A binder for this site on an EthD domain-containing protein from Actinomycetes has to reconcile two kinds of chemistry. The helices and strand that form the site mix hydrophobic side chains with acidic and basic ones, so covering the nonpolar surface risks burying charges without partners.

Target sequence: MIKYIALYKRPADAEDFDEKYFGSHLPLIDRTPGLLRQEVAHVTRTYVPGFLGDAEPYLIAELYFESEAAMKAAFKSPEWQAGGANLTEIGGMDLVAMFAAEIKEEL

Starting nanobody (VHH) sequence: QLQLVESGGGLVQAGGSLRLSCTASGSSDYMGWFRQGPGKEREFVAVINVRSGRAYYVDSVKGRFTISRDNAKNTLYLQMNSLKSEDTAVYYCAAYRLIRGRVPAYWGKGTRVTVSS

Here is the predicted structure of the unmutated complex.
């Protein structure tokens, strides 16, 4: 299982960003083929400051895919591209760093 | 399971007005309107935060469209004024709930709006 992680730094107007992100972005991303789920959380505290330079982390989105192949196919979908266009429109592309990570499922 | 039923679509001349309605079977945190034009992907139009009543619009409809909600009837409205041919689309009602950081979205079947010149 693959986790796609979007880490957002604090926007200038956090309330305005939240309304746009939760209200317009999340529903469009939810349509992405192969997306198993998405989870969103506000950052409450940074415990080791300075690792990300001057960035203040604000919001974390975690998107789950069955495999790297499923994730790469999803990124080519028109639904994902519409979500990306919306993210740019709301100013999120200026705030985000993105990572892919393999979930170690064997407990 | 949240069910959404849209109504009020139709044929209208450019510059005209139309009011869309969406009745929801249950509660949600956000309700909104999205649209899908011919040969295009679904795009955001307007959303309302159910608790606060705050609304947000895509720039292309700002000042022409108004989203509102009747809490007693659990009904979402979209008042569309000064309609343009580019507003031609199937309009979808959506509702979202936040459940432990998860955001399941529910969609209606859509209502067609055709704007003629």
């Amino acid at each position: 299982m693959i986790k796609y992680i979007a880490l957002y730094k604090r926007p200038a107007d956090a309330e305005d960003f939240d309304e746009k992100y939760f209200g317009s972005h999340l529903p469009l991303i939810d349509r992405t083929p192969g997306l198993l789920r998405q989870e969103v959380a506000h950052v409450t505290r940074t415990y080791v400051p300075g690792f990300l330079g001057d960035a203040e982390p604000y919001l974390i989105a975690e998107l789950y895919f069955e495999s790297e192949a499923a994730m790469k196919a999803a990124f080519k979908s028109p639904e994902w591209q519409a979500g990306g266009a919306n993210l740019t429109e709301i100013g999120g592309m200026d705030l985000v760093a993105m990572f892919a990570a393999e979930i170690k499922e064997e407990l | 399971q949240l069910q959404l039923v849209e109504s009020g679509g139709g044929l209208v001349q450019a510059g005209g007005s139309l009011r869309l309605s969406c009745t929801a079977s249950g509660s949600s945190d956000y309700m909104g309107w999205f649209r899908q034009g011919p040969g295009k992907e679904r795009e955001f139009v307007a959303v309302i935060n159910v608790r606060s009543g705050r609304a947000y619009y895509v720039d292309s409809v700002k000042g022409r469209f108004t989203i509102s909600r009747d809490n007693a009837k659990n009904t979402l409205y979209l008042q569309m004024n000064s309609l343009k041919s580019e507003d031609t689309a199937v309009y979808y009602c959506a509702a979202y709930r936040l459940i432990r950081g998860r955001v399941p979205a529910y969609w209606g079947k859509g209502t067609r709006v055709t704007v003629s010149s």

All structures and binding outcomes here come from prediction, not measurement. Numbering is sequential along each chain, not by an antibody scheme. Each design makes swaps in the reference, the best nanobody so far, and is compared with it.

## Design 1: positions 30 and 56

Swapping tyrosine 30 to phenylalanine in CDR1 and tyrosine 56 to arginine beside CDR2 leaves predicted affinity about the same. Either ring at 30 rests against target Phe22 and Gly23. Arg56 keeps the contact with target Lys20 and adds one with Glu19 and a salt bridge to Asp16, without net benefit. The start remains the reference.

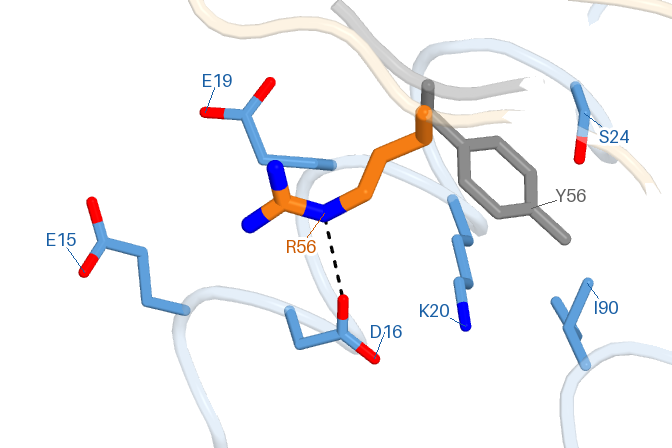
Tyrosine 56 (gray) to arginine (orange), with target residues including Asp16, Glu19 and Lys20 in blue. These views use one predicted model apiece and draw its polar contacts as dashes; only those that persist from model to model count as bonds in the text.

## Design 2: positions 30 and 103

Together, tyrosine 30 to leucine and valine 103 to isoleucine are expected to hurt. In the reference, Tyr30 covers target Phe22 and Gly23, and Val103 in CDR3 meets target Leu26. The variant cannot be placed reliably, and neither swap can be blamed alone.

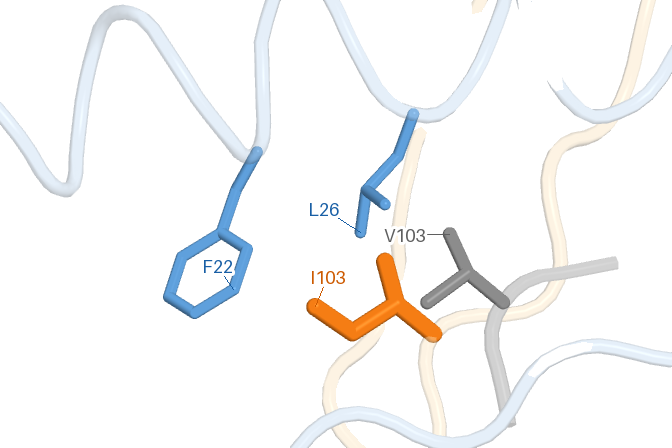
Valine 103 to isoleucine, with target Phe22 and Leu26.

## Design 3: position 47

With valine 47 to glutamine, at the edge of CDR2, predicted affinity decreases. Both side chains touch target Gly23, and binder Tyr30 and Phe34 even gain contacts. A longer, polar group may fit poorly so close to the helix backbone.

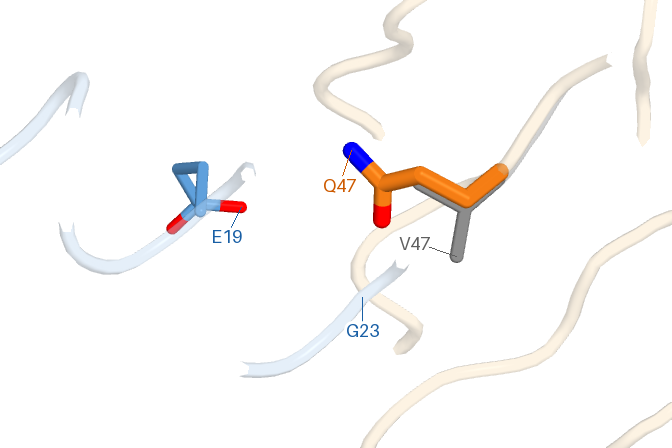
Valine 47 to glutamine, with target Glu19 and Gly23.

## Design 4: position 30

Tyrosine 30 to glycine makes the nanobody far less likely to bind, by the model. No dependable pose emerges, probably because glycine has nothing to replace the ring lying over target Phe22 and Gly23.

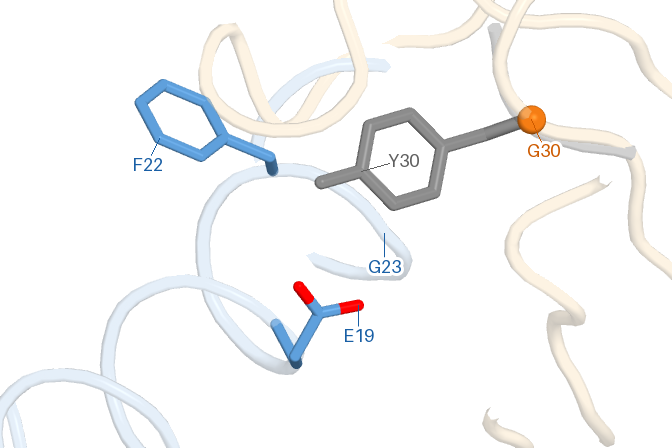
Tyrosine 30 to glycine, overlaid on the reference pose, with target Glu19, Phe22 and Gly23.

## Design 5: position 49

Asparagine 49 to tyrosine, in CDR2, is predicted to destabilize the complex severely. Asn49 hydrogen-bonds to target Glu19, whereas the variant's placement is uncertain. The ring may be too bulky for the amide's space.

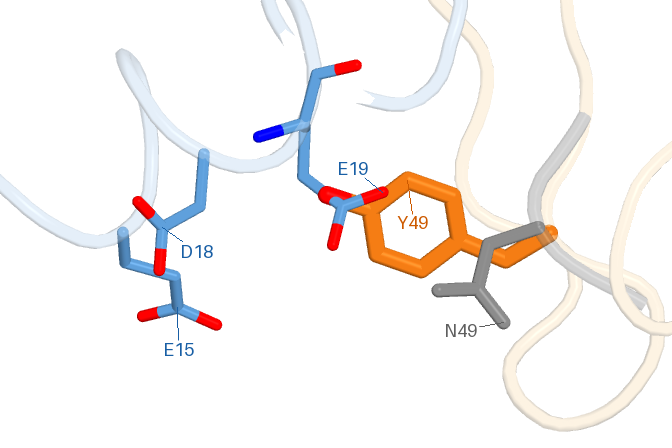
Asparagine 49 to tyrosine, overlaid on the reference pose, with target Glu15, Asp18 and Glu19.

## Design 6: position 49

Asparagine 49 to aspartate sharply decreases predicted affinity, and no reliable pose results. Aspartate is similar in size but cannot donate the hydrogen bond to target Glu19, and its negative charge probably repels that residue.

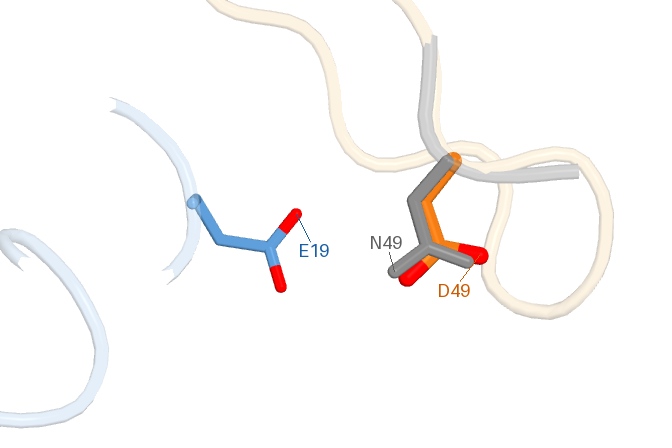
Asparagine 49 to aspartate, overlaid on the reference pose, with target Glu19.

## Design 7: position 56

Tyrosine 56 to tryptophan is expected to make little difference and is not kept. Both rings lean on target Lys20, suggesting that the extra aromatic surface finds little use.

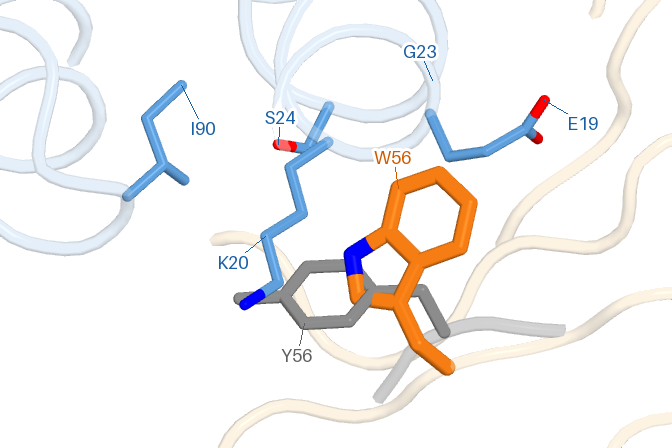
Tyrosine 56 to tryptophan, with target residues including Lys20, Ser24 and Ile90.

## Design 8: position 101

Glycine 101 to tryptophan, in CDR3, is expected to hurt greatly. Gly101 forms a backbone-to-backbone hydrogen bond with Val40 on the target strand. The variant has no trustworthy pose, perhaps because a side chain obstructs this approach or reshapes the loop.

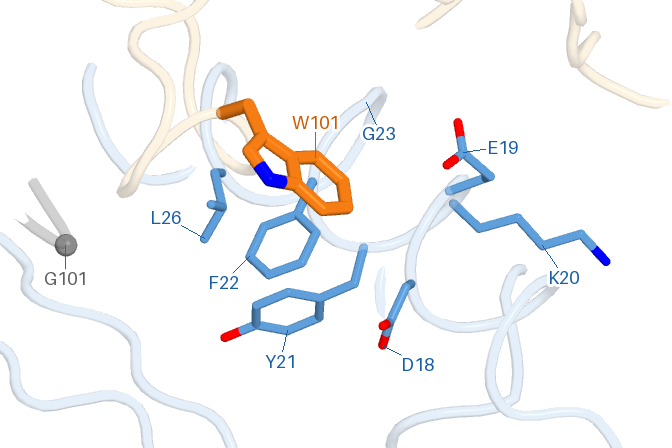
Glycine 101 to tryptophan, overlaid on the reference pose, with target residues including Tyr21, Phe22 and Leu26.

## Design 9: position 47

After valine 47 to leucine, binding is much less likely, by the model. Valine sits against target Gly23, while the leucine variant cannot be placed with confidence. As both leucine and glutamine fare poorly, size is a likelier obstacle than polarity.

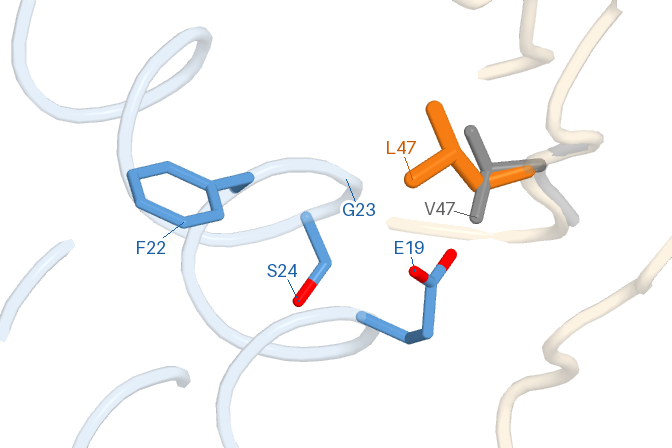
Valine 47 to leucine, overlaid on the reference pose, with target Glu19, Phe22, Gly23 and Ser24.

## Design 10: position 105

Alanine 105 to valine, late in CDR3, greatly increases predicted affinity, and this design becomes the reference. Valine touches the same target residues, Pro27 and Asp30, and its extra methyl groups plausibly fill the space more fully. Elsewhere, binder Glu41 gains a salt bridge to target Arg31, and binder Tyr56 and Arg102 gain packing against target Ser24 and Glu39, respectively.

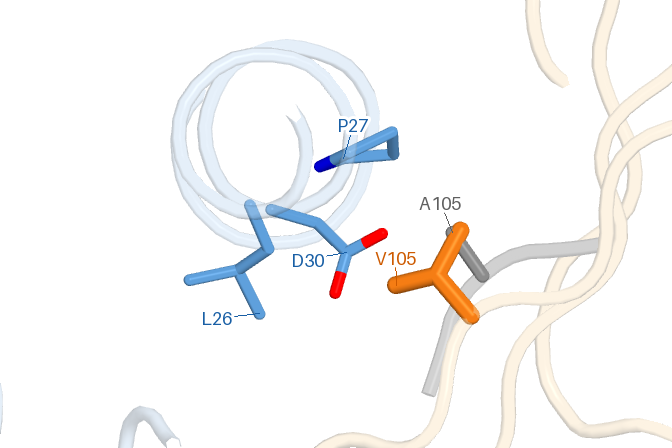
Alanine 105 to valine, with target Leu26, Pro27 and Asp30.

## Design 11: position 96

Tyrosine 96 to phenylalanine, early in CDR3, is predicted to destabilize the complex. Tyrosine hydrogen-bonds to the backbone of target Phe22 and Gly23 and touches Gly23 and Pro27. Phenylalanine contacts all three without those bonds, which may be what makes a bulky ring worthwhile here.

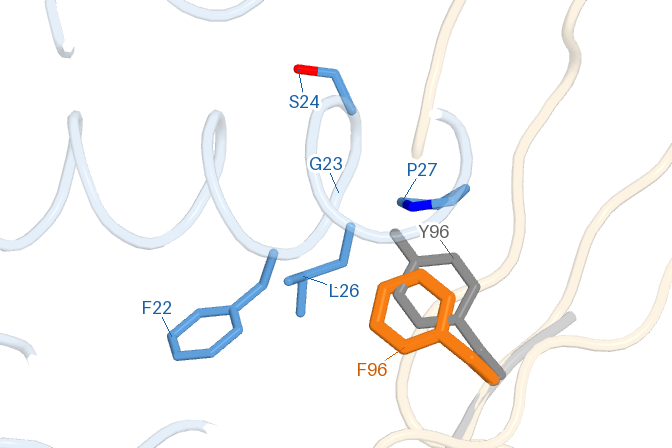
Tyrosine 96 to phenylalanine, with target residues including Phe22, Gly23 and Pro27.

## Design 12: positions 101 and 102

With glycine 101 to serine and arginine 102 to phenylalanine, predicted affinity decreases steeply. In the reference, Gly101 bonds to target Val40, and Arg102 forms a salt bridge with target Glu39 despite lying near target Arg37. The variant's pose is unresolved, and either swap could be responsible.

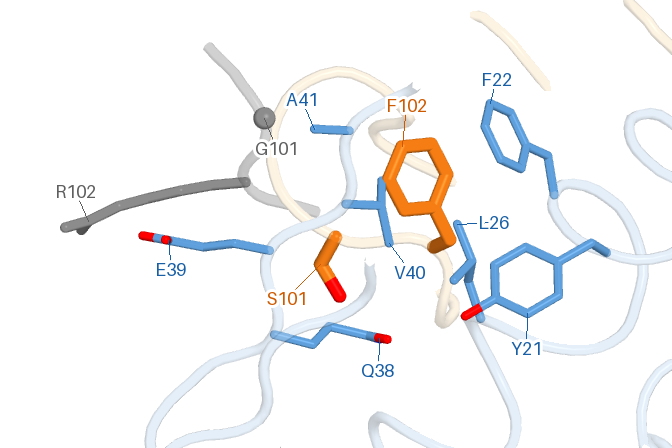
Glycine 101 to serine and arginine 102 to phenylalanine, overlaid on the reference pose, with target residues including Gln38, Glu39 and Val40.

## Design 13: position 101

Glycine 101 to alanine is expected to hurt badly. The backbone bond to target Val40 survives, but neighbouring Arg102 loses its packing against target Arg37 and Glu39. Even a methyl group seems to disturb how the loop lies along the strand.

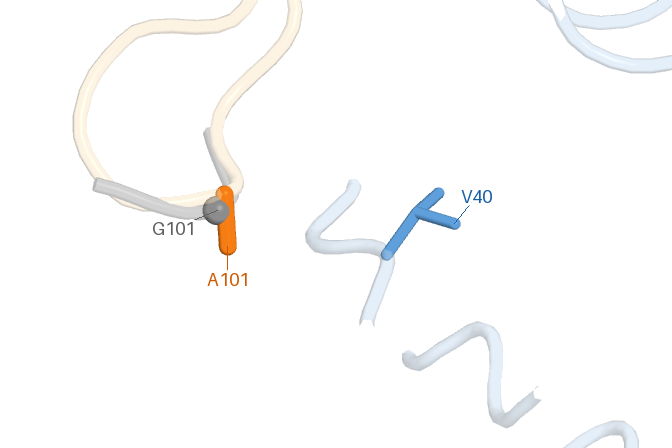
Glycine 101 to alanine, with target Val40.

## Design 14: position 96

Tyrosine 96 to isoleucine is predicted to stabilize the complex and joins Val105 in the reference. Isoleucine keeps only the contact with target Pro27, so tyrosine's hydrogen bonds are dispensable. Binder Tyr30 and Asn49 gain packing against target Glu19, and binder Trp107 hydrogen-bonds to target Asp30, though binder Tyr56 leaves target Ser24. A side chain smaller than either ring may let its neighbours settle closer.

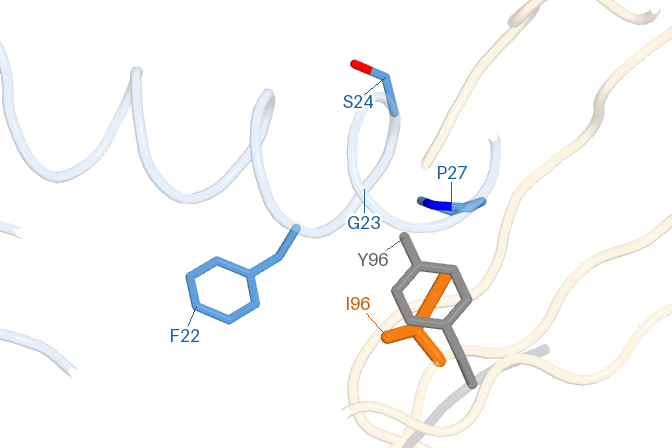
Tyrosine 96 to isoleucine, with target Phe22, Gly23, Ser24 and Pro27.

## Design 15: positions 30 and 105

Combining tyrosine 30 to asparagine with valine 105 to isoleucine makes binding far less likely, by the model. Tyr30 hydrogen-bonds to target Glu19 and covers Phe22 and Gly23, whereas Asn30 only grazes Phe22. Binder Asn49 also loses its hold on Glu19. Ile105 still meets target Pro27 and Asp30, which points toward position 30 without isolating it.

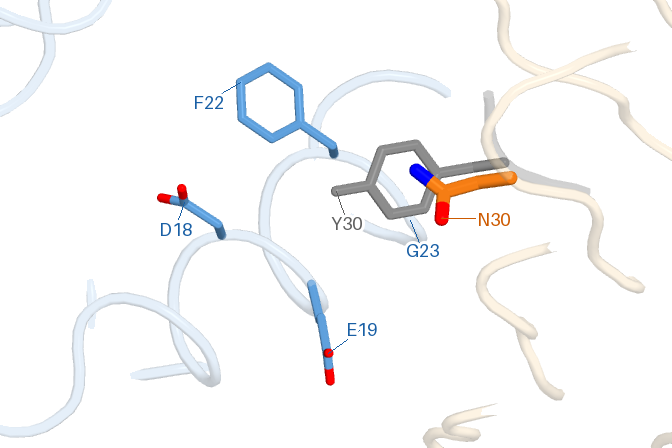
Tyrosine 30 to asparagine, with target Asp18, Glu19, Phe22 and Gly23.

## Design 16: positions 47 and 103

Valine 47 to serine with valine 103 to leucine leaves predicted affinity essentially level, and the reference stands. Ser47 still touches target Gly23, consistent with a preference for small residues, and Leu103 still meets target Leu26 and Val40. Binder Tyr56 reaches target Ile90, while binder Arg102 loses packing along the strand.

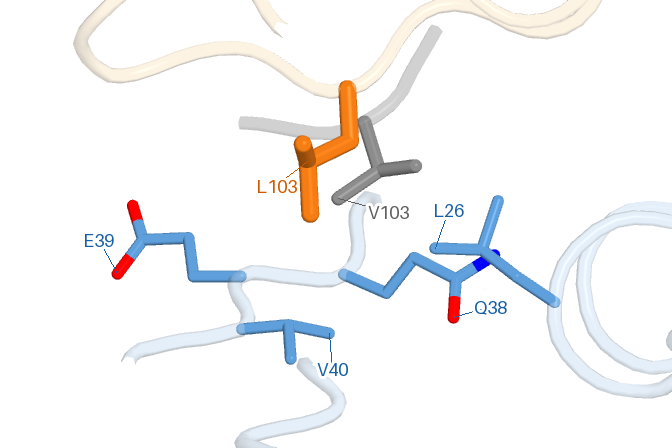
Valine 103 to leucine, with target Leu26, Gln38, Glu39 and Val40.

## Design 17: positions 56 and 102

Tyrosine 56 to glutamate and arginine 102 to glutamate are together predicted to destabilize the complex strongly. The nanobody adopts a different pose: residue 56 moves from target Lys20 to Ala85, and residue 102 gives up its salt bridge with target Glu39 and merely brushes Arg31. The site's many acidic residues may repel the added negative charge.

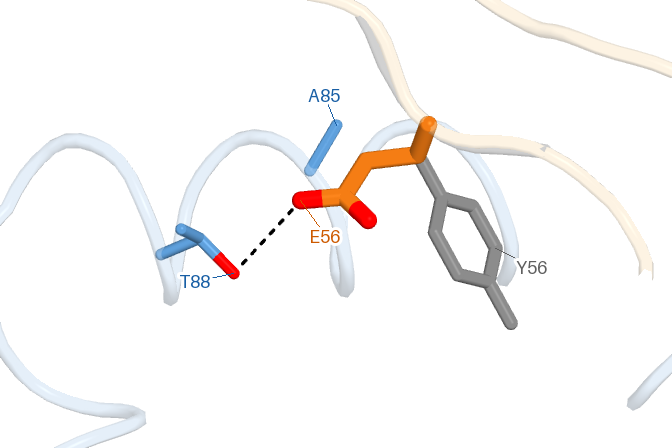
Tyrosine 56 to glutamate, with the reference nanobody overlaid on the new pose beside target Ala85 and Thr88.

## Design 18: positions 55 and 104

The pair alanine 55 to threonine and proline 104 to tyrosine is expected to help, and both swaps are kept. Neither position touches the target consistently, before or after. Binder Arg54 and Tyr56 gain contacts with target Glu19 and Ile90, respectively, while binder Arg102 loses its salt bridge to target Glu39 and binder Leu98 leaves target Phe22. These mixed changes do not explain the gain.

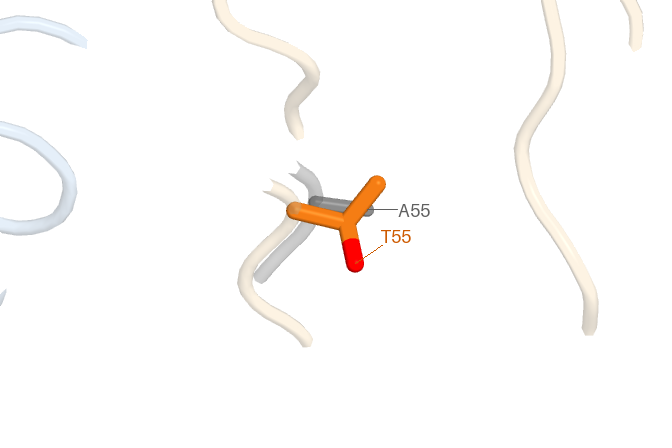
Alanine 55 to threonine, with no target residue near enough to draw.

## What the predictions favor

Design 18 is the best overall, carrying Thr55, Ile96, Tyr104 and Val105. Its interface is confidently modelled, and its predicted affinity is far above that of the start.

Final sequence: QLQLVESGGGLVQAGGSLRLSCTASGSSDYMGWFRQGPGKEREFVAVINVRSGRTYYVDSVKGRFTISRDNAKNTLYLQMNSLKSEDTAVYYCAAIRLIRGRVYVYWGKGTRVTVSS

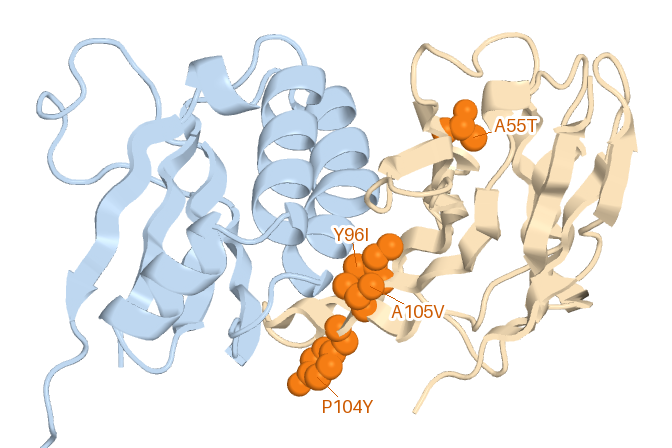
The final complex, with the target pale blue, the nanobody pale orange and side chains that differ from the start as orange spheres.

Along the target's helical surface, the predictions favor an aromatic ring at binder position 30 over target Phe22 and Gly23, a small residue at 47, and asparagine at 49 to bond with target Glu19. Around target Pro27, they favor branched aliphatic side chains: isoleucine at binder position 96 and, above all, valine at 105. At the strand, they favor glycine at binder position 101, paired with the backbone of target Val40, and an aliphatic residue at 103. Binder position 56 is more permissive.

The swaps to avoid, by the model, are those that remove the ring at 30, lengthen 47, put bulk or negative charge at 49, place phenylalanine at 96, add a side chain at 101, or make 56 and 102 acidic together.